# Side-chain swaps in a thioredoxin minibinder

The target is thioredoxin.

Target sequence: MSKQIINATKENFETILNETEGLVLVDFWAEWCGPCKIIAPILEQAAEEGKVQVVKVDVDTEQEIAAKFGIRGIPTLMLFKKGIKVGTKIGALSKSNLDDFISENS

Starting binder sequence: RLRYIIEKEDGFYFLEKLDDDDDDDDDDSEDMLMLYFFDGVAFIILRVRGEKFSSSIKGMSPEAAIEFVIKILRDILGDDLEIIVRED

Modelled complex:
Amino acid sequence: MSKQIINATKENFETILNETEGLVLVDFWAEWCGPCKIIAPILEQAAEEGKVQVVKVDVDTEQEIAAKFGIRGIPTLMLFKKGIKVGTKIGALSKSNLDDFISENS
Amino acid sequence: RLRYIIEKEDGFYFLEKLDDDDDDDDDDSEDMLMLYFFDGVAFIILRVRGEKFSSSIKGMSPEAAIEFVIKILRDILGDDLEIIVRED
Repeated sequence: MSKQIINATKENFETILNETEGLVLVDFWAEWCGPCKIIAPILEQAAEEGKVQVVKVDVDTEQEIAAKFGIRGIPTLMLFKKGIKVGTKIGALSKSNLDDFISENS
Repeated sequence: RLRYIIEKEDGFYFLEKLDDDDDDDDDDSEDMLMLYFFDGVAFIILRVRGEKFSSSIKGMSPEAAIEFVIKILRDILGDDLEIIVRED
């Protein structure tokens, strides 16, 4: 079952984390970030597979969210389960790296 | 005058500003640097004083990549800049 990628803002981010049933995969990214663009199709594929809800946070427009989670570099992926962070992965990755990250933290 | 550390953590290099609250100039809490190596490529992600840079360079050694990053930082922040590189 495919899930639509959500672009979060400070207004809805906490609601998404707390009210989404299942796993939420948060991608901290920016438009100028080359490796963020490399992983974008991988995230689209994960969303299409429906195993996680993908949520994107633009670190340029949502600096308050990025600061709250201590983002030191991008891309940074965080996996949440029932509103609780269960994993962090920093840097570009392959689809198999992402699949492992999701399964190891499920 | 400006003092920064480029610190290696788990194969990633990050920028840390040393004791910065006594300066009353720019807000640099959004500053970001990450340098890492994946699949033979050096990835550089930098946002410093609003300047944004991203590069992917095949075959660049860690030493060369660090020198390249330091050059970018001096271009943005000026030559009166102390940068300390800390390895594991």

All structures and binding outcomes here are computed predictions, not measurements.

## Phe12→Trp, Phe14→Gln, Glu30→Ala, Met32→Ser

Would one expect this mutant to bind less well than the working design, initially the starting binder?

Prediction: Yes, far less well. No reliable complex emerges, so the cause is uncertain. The original side chains touch the target's Ile90, Arg72, Gln63 and Gly73–Ile74, respectively, so much of that packing is disturbed at once.

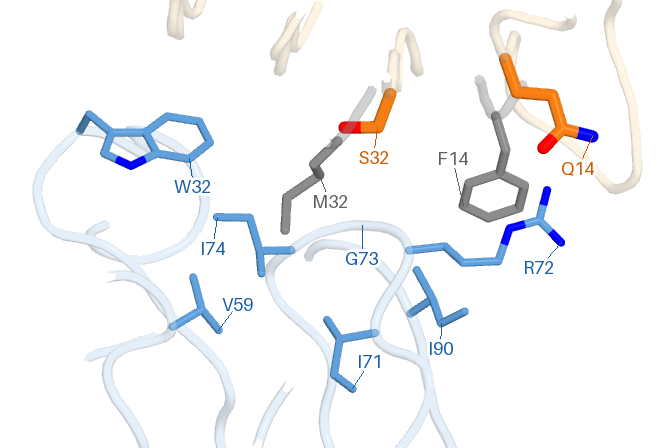
Met32→Ser and Phe14→Gln near target Arg72, Gly73 and Ile74, with old side chains gray, new ones orange and target residues blue. Only one of the repeated predictions is pictured each time, with dashes for its possible hydrogen bonds; the text follows the consensus of the predictions, so the two can differ.

## Met32→Asp, Tyr36→Trp

Does the binder become less sticky with these swaps?

Prediction: Yes, much less, and its placement is uncertain. Aspartate puts a charge where methionine lay against target Gly73 and Ile74. Tryptophan lacks the hydroxyl of Tyr36, a residue that hydrogen-bonds to the backbone of target Ala92. Either could be costly.

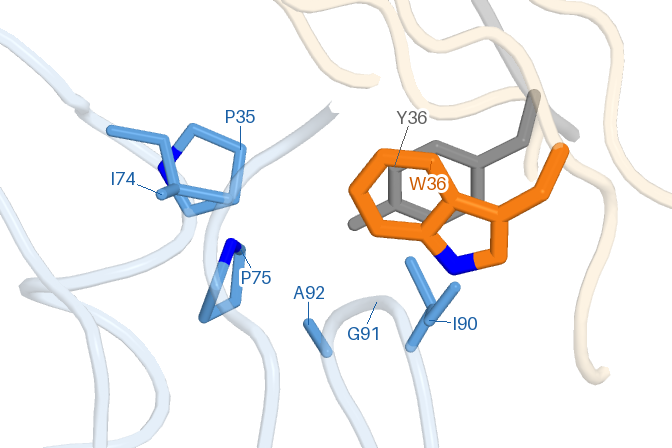
Tyr36→Trp beside target Gly91 and Ala92.

## Ile45→Leu, Leu46→Ala, Arg47→Lys, Lys52→Leu

Are these swaps harmful or helpful?

Prediction: Harmful, apparently. Lys47 keeps the salt bridge to target Asp60 but loses arginine's hydrogen bond to the Val59 backbone, while Leu52 gives up its own bridge to Asp60. Leu45 trades target Ile74 for Cys33. The lost polar contacts are a plausible cause.

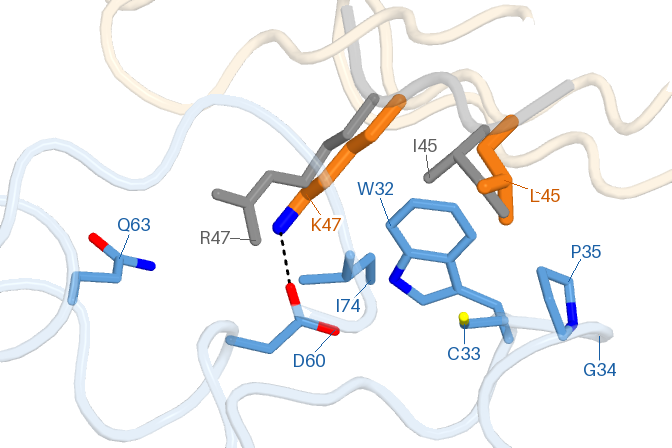
Ile45→Leu and Arg47→Lys near target Trp32, Pro35 and Asp60.

## Met34→Thr, Arg47→Ser

What would you anticipate for binding here?

Prediction: A decline. Thr34 gains a hydrogen bond to the backbone of target Ile74 but surrenders methionine's packing against Gly73, Ile74 and Ile90. Ser47 still touches target Trp32, yet no longer bonds to Val59 or Asp60. The new bond seems insufficient compensation.

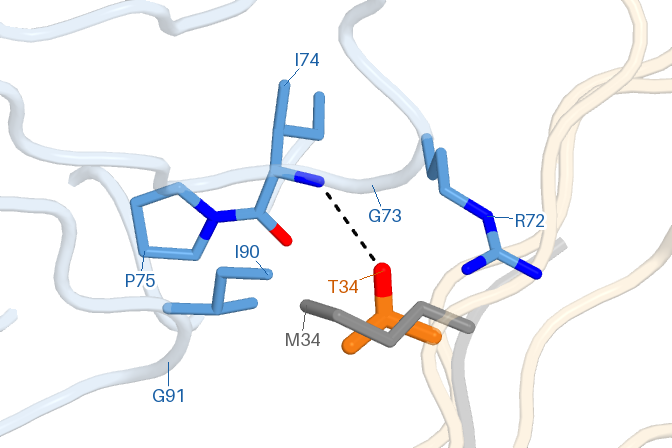
Met34→Thr beside target Gly73, Ile74 and Ile90.

## Ile45→Glu, Arg47→Phe

Would this pair be worth keeping?

Prediction: No, binding declines sharply. Glu45 brings charge to a nonpolar patch, keeping target Pro35 but losing Trp32 and Ile74. Phe47 rests on Trp32, but its ring cannot replace arginine's polar bonds.

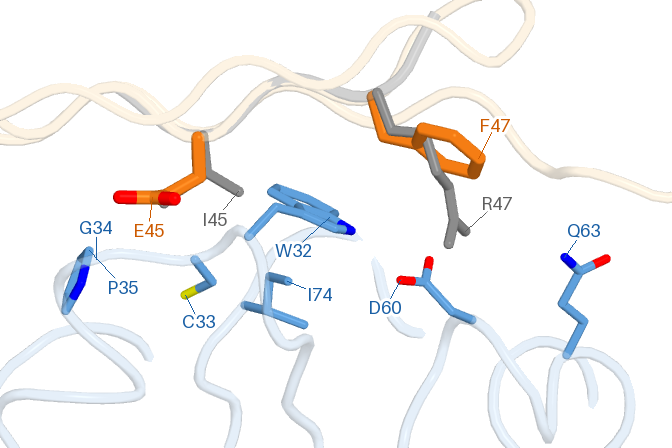
Ile45→Glu and Arg47→Phe near target Trp32, Pro35 and Asp60.

## Phe12→Lys, Ser29→Leu

Should this mutant bind less well than the working design?

Prediction: No, better binding is anticipated. Lys12 preserves the contact with target Ile90, presumably through its hydrocarbon stem. In the binder's helix, Leu29 reaches target Asp60 and Gln63, where serine made no lasting contact, and binder Tyr36 adds packing against Ala92. The extra contact may explain the gain. Both swaps enter the working design.

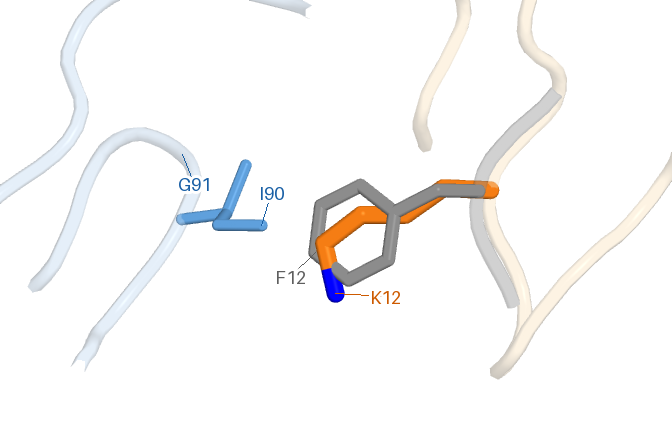
Phe12→Lys beside target Ile90 and Gly91.

## Lys12→Asn, Phe14→Lys, Leu46→Ile, Lys52→Tyr

Does this mutant lose stickiness toward the target?

Prediction: Yes, a great deal, with no dependable binding arrangement. Lys14 places a positive charge where phenylalanine lay against the positive target Arg72, and Tyr52 cannot form a salt bridge with Asp60. Both are suspects, though neither is tested alone.

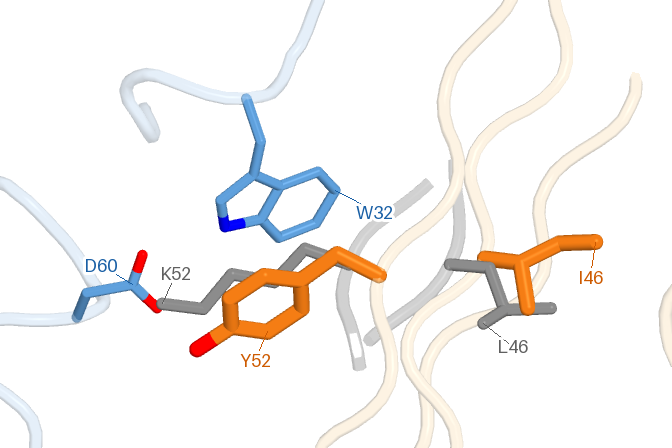
Lys52→Tyr and Leu46→Ile near target Trp32 and Asp60.

## Glu9→Ala, Phe38→Met, Arg47→Phe, Phe53→Leu

Do these swaps help or harm?

Prediction: They appear very harmful. Ala9 loses the salt bridge to target Arg72, and Phe47 loses the bonds to Val59 and Asp60. Met38 shifts from target Leu93 to Ala92, while position 53 only grazes Trp32 either way. Removing charge pairs at separate sites probably matters most.

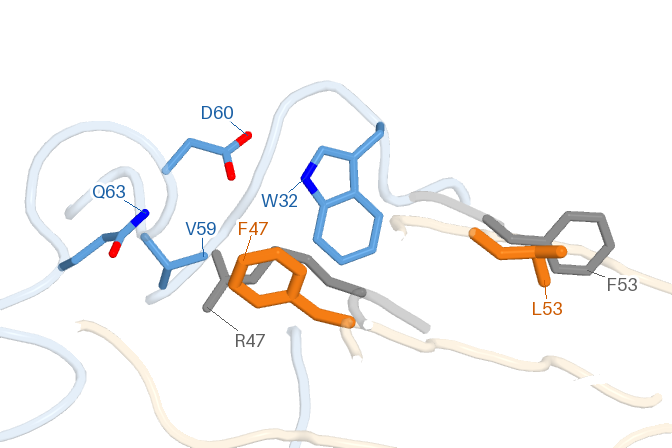
Arg47→Phe and Phe53→Leu near target Trp32, Val59 and Asp60.

## Lys12→Met, Arg47→Lys

If you tried this pair, what outcome would you expect?

Prediction: Weaker binding. Met12 still touches target Ile90, and Lys47 still pairs with Asp60. However, the hydrogen bond to the target's Val59 backbone disappears again, as does binder Leu29's contact with Gln63. This suggests that arginine's branched, hydrogen-bonding tip offers more than charge.

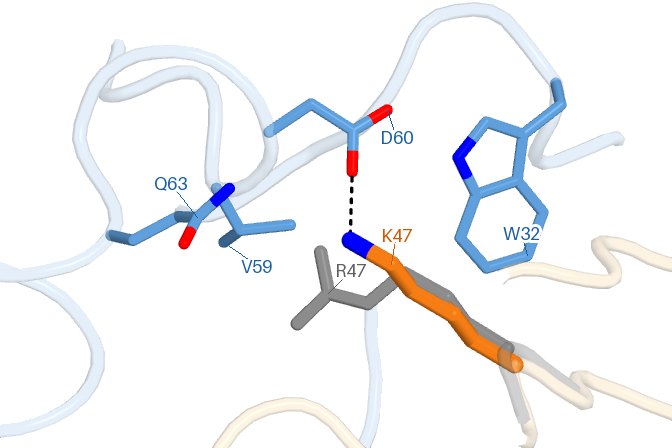
Arg47→Lys near target Trp32, Val59 and Asp60.

## Lys12→Gly, Phe43→Tyr

Are these swaps worth adopting?

Prediction: No, binding declines. Without a side chain, Gly12 loses target Ile90, and glycine also tends to destabilize strands. Tyr43 touches target Pro35 and Ile38 just as phenylalanine does. Position 12 is the more visible loss, but the added hydroxyl could contribute.

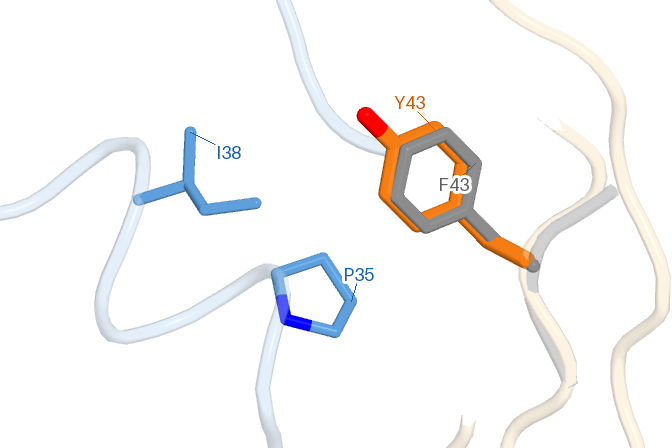
Phe43→Tyr against target Pro35 and Ile38.

## Glu9→Arg, Tyr36→Phe, Ile45→Met, Lys52→Ser

Would one anticipate weaker binding than the working design's?

Prediction: Yes, far weaker, and no trustworthy complex forms. The chemistry suggests several liabilities: Arg9 reverses a charge paired with target Arg72, Phe36 lacks a hydroxyl to offer the Ala92 backbone, and Ser52 removes a charged partner of Asp60.

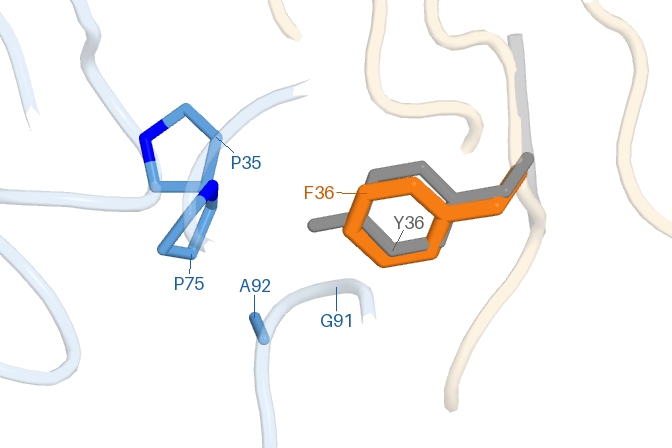
Tyr36→Phe near target Gly91 and Ala92, with the mutant laid onto the earlier design's pose.

## Asp39→Glu, Phe43→Met

Do these swaps make the binder less sticky?

Prediction: No, stickier. Loop position 39 makes no persistent target contact before or after. Met43 retains target Pro35 and Ile38, and binder Ile45 now also reaches Cys33. Flexible methionine may fit this nonpolar surface better than a rigid ring, though the contacts change too little to settle it. The working design takes both swaps.

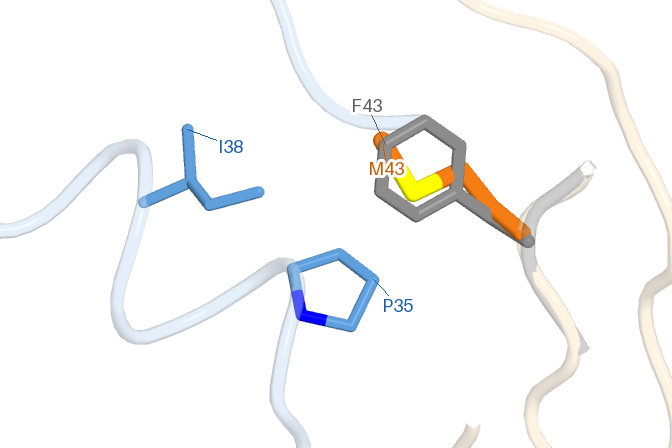
Phe43→Met against target Pro35 and Ile38.

## Phe14→Met, Glu16→Arg, Phe38→Met, Leu46→Tyr

Is this combination helpful or harmful?

Prediction: Very harmful, apparently, leaving the binder without a credible placement. Arg16 replaces a salt-bridge partner of target Arg72 with a like charge. The methionines replace rings that lay against target Arg72 and Ala92–Leu93. Individual effects cannot be separated.

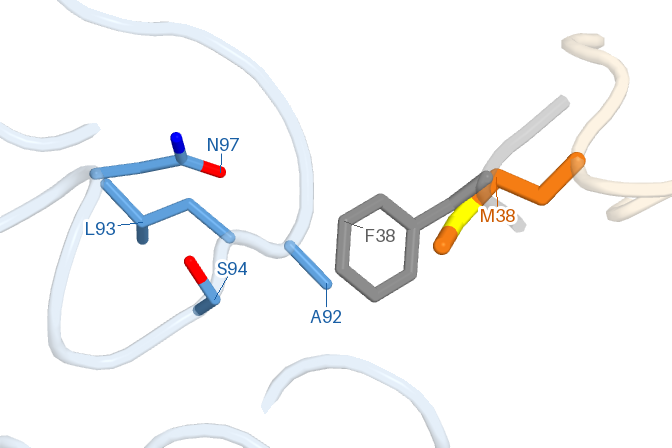
Phe38→Met near target Ala92, Leu93 and Ser94.

## Glu9→Gln, Phe14→Asp, Leu29→Met, Met32→Leu

What should happen to binding with these swaps?

Prediction: A steep decline, with no convincing complex. Binder Glu9, Phe14 and Met32 all contact target Arg72 in the working design. Asp14 might seem a natural partner for it, but any such attraction apparently fails to offset the other changes, including the loss of Glu9's charge and Phe14's ring.

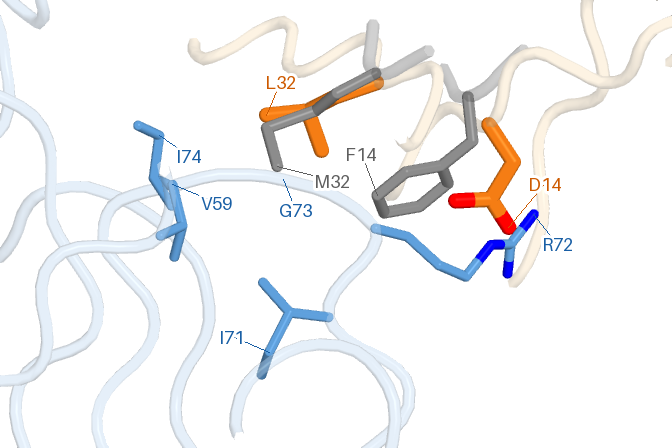
Met32→Leu and Phe14→Asp near target Arg72, Gly73 and Ile74, with the mutant laid onto the earlier design's pose.

## Met34→Leu, Ser56→Ile

Would these be worth keeping for binding?

Prediction: No, binding weakens. Ile56 gains packing against target Gly34, Pro35 and Ile38, which serine does not provide. However, Leu34 loses target Ile74, and binder Met32 loses Arg72. Branched leucine may fit less well than the longer, flexible methionine, or Ile56 may crowd its neighbors.

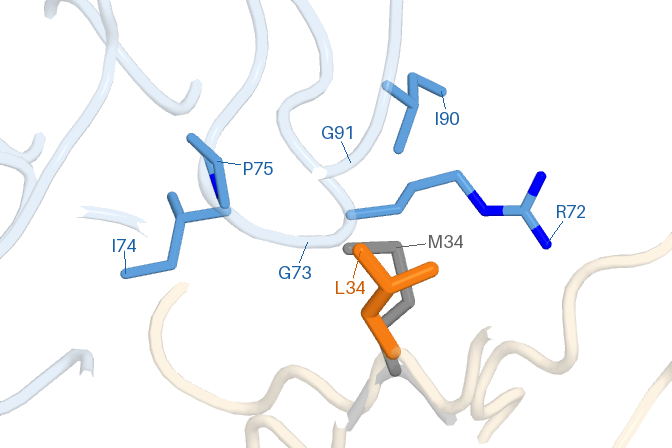
Met34→Leu beside target Gly73, Ile74 and Ile90.

## Glu16→Arg, Ser54→Gln

Is this mutant likely to bind less well than the working design?

Prediction: Yes, weaker binding is anticipated. Arg16 loses the salt bridge to target Arg72, although binder Glu7 forms one instead. Gln54 touches target Gly34 and Pro35 but gives up serine's contacts with Trp32 and Cys33 and its hydrogen bond to the Gly34 backbone. This spot may suit a small polar side chain.

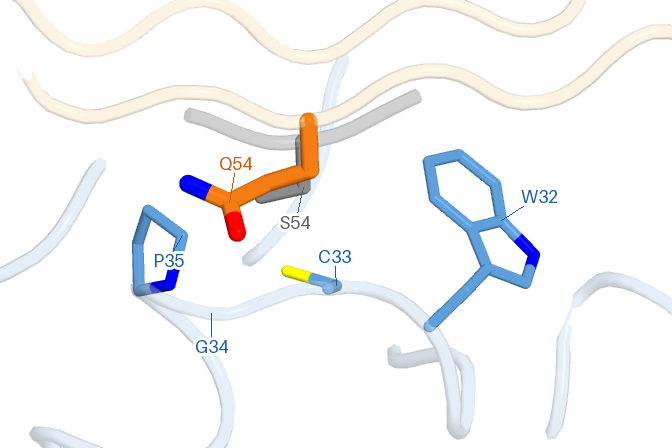
Ser54→Gln beside target Trp32, Cys33, Gly34 and Pro35.

## Asp27→Ser, Asp28→Pro, Ile45→Ala, Ser56→Ile

Is the binder less sticky with these swaps?

Prediction: No, it becomes stickier, and all four join the working design. Ser27 and Pro28 make no sustained target contact. Ala45 only brushes the patch isoleucine filled, while Ile56 covers target Gly34, Pro35 and Ile38. Binder Met32 trades target Gly73 for Val59, and binder Leu33 gains a backbone-to-backbone hydrogen bond with Arg72.

Ile56 makes the same contacts in the weaker Met34→Leu mutant, so context seems to matter. Shrinking position 45 may let the binder settle closer, but no single swap can be credited.

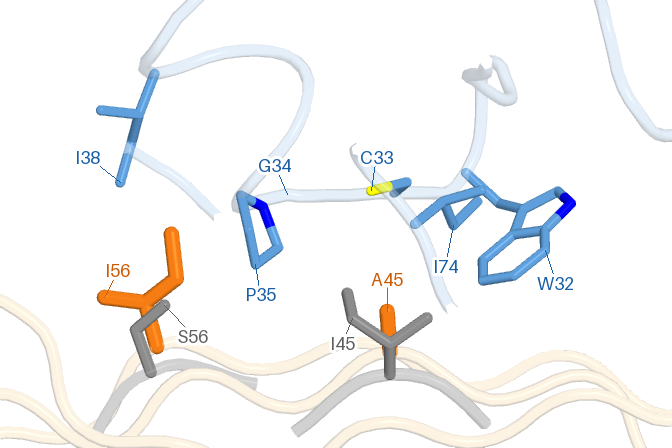
Ile45→Ala and Ser56→Ile near target Trp32, Gly34, Pro35 and Ile38.

## What thioredoxin asks of a binder

The best design overall carries Phe12→Lys, Asp27→Ser, Asp28→Pro, Ser29→Leu, Asp39→Glu, Phe43→Met, Ile45→Ala and Ser56→Ile. It is predicted to bind far better than the starting binder, with a confidently modelled interface.

Final binder sequence: RLRYIIEKEDGKYFLEKLDDDDDDDDSPLEDMLMLYFFEGVAMIALRVRGEKFSSIIKGMSPEAAIEFVIKILRDILGDDLEIIVRED

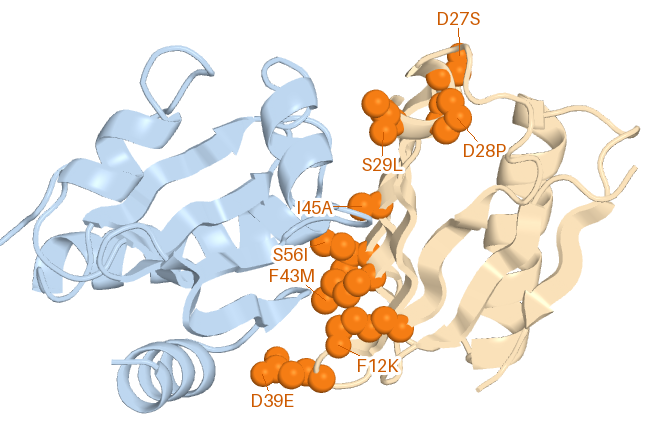
The final complex, with the target pale blue, the binder pale orange and side chains that differ from the start as orange spheres.

Because every mutant combines swaps, preferences at single positions remain inferences. Around target Trp32, the predictions favor binder Arg47 and Lys52, which lie against the ring and pair with Asp60, with arginine also bonding to the Val59 backbone. They favor small, polar Ser54 at the target's Gly34 backbone, and nonpolar Met43 and Ile56 over its Pro35 and Ile38, alongside a small Ala45.

At the target's Arg72–Ile74 loop, they favor an acidic Glu9, an aromatic Phe14, flexible methionines at 32 and 34, and backbone pairing through Leu33. Along target Ile90–Ser94, they favor the long Lys12, hydrogen-bonding Tyr36 and aromatic Phe38. The binder's helix adds nonpolar Leu29, which ends up against target Ala67.

The predictions disfavor mutants that add positive charge near target Arg72, remove partners of its Asp60, put acids at binder positions 32 or 45, or replace Arg47, even with lysine.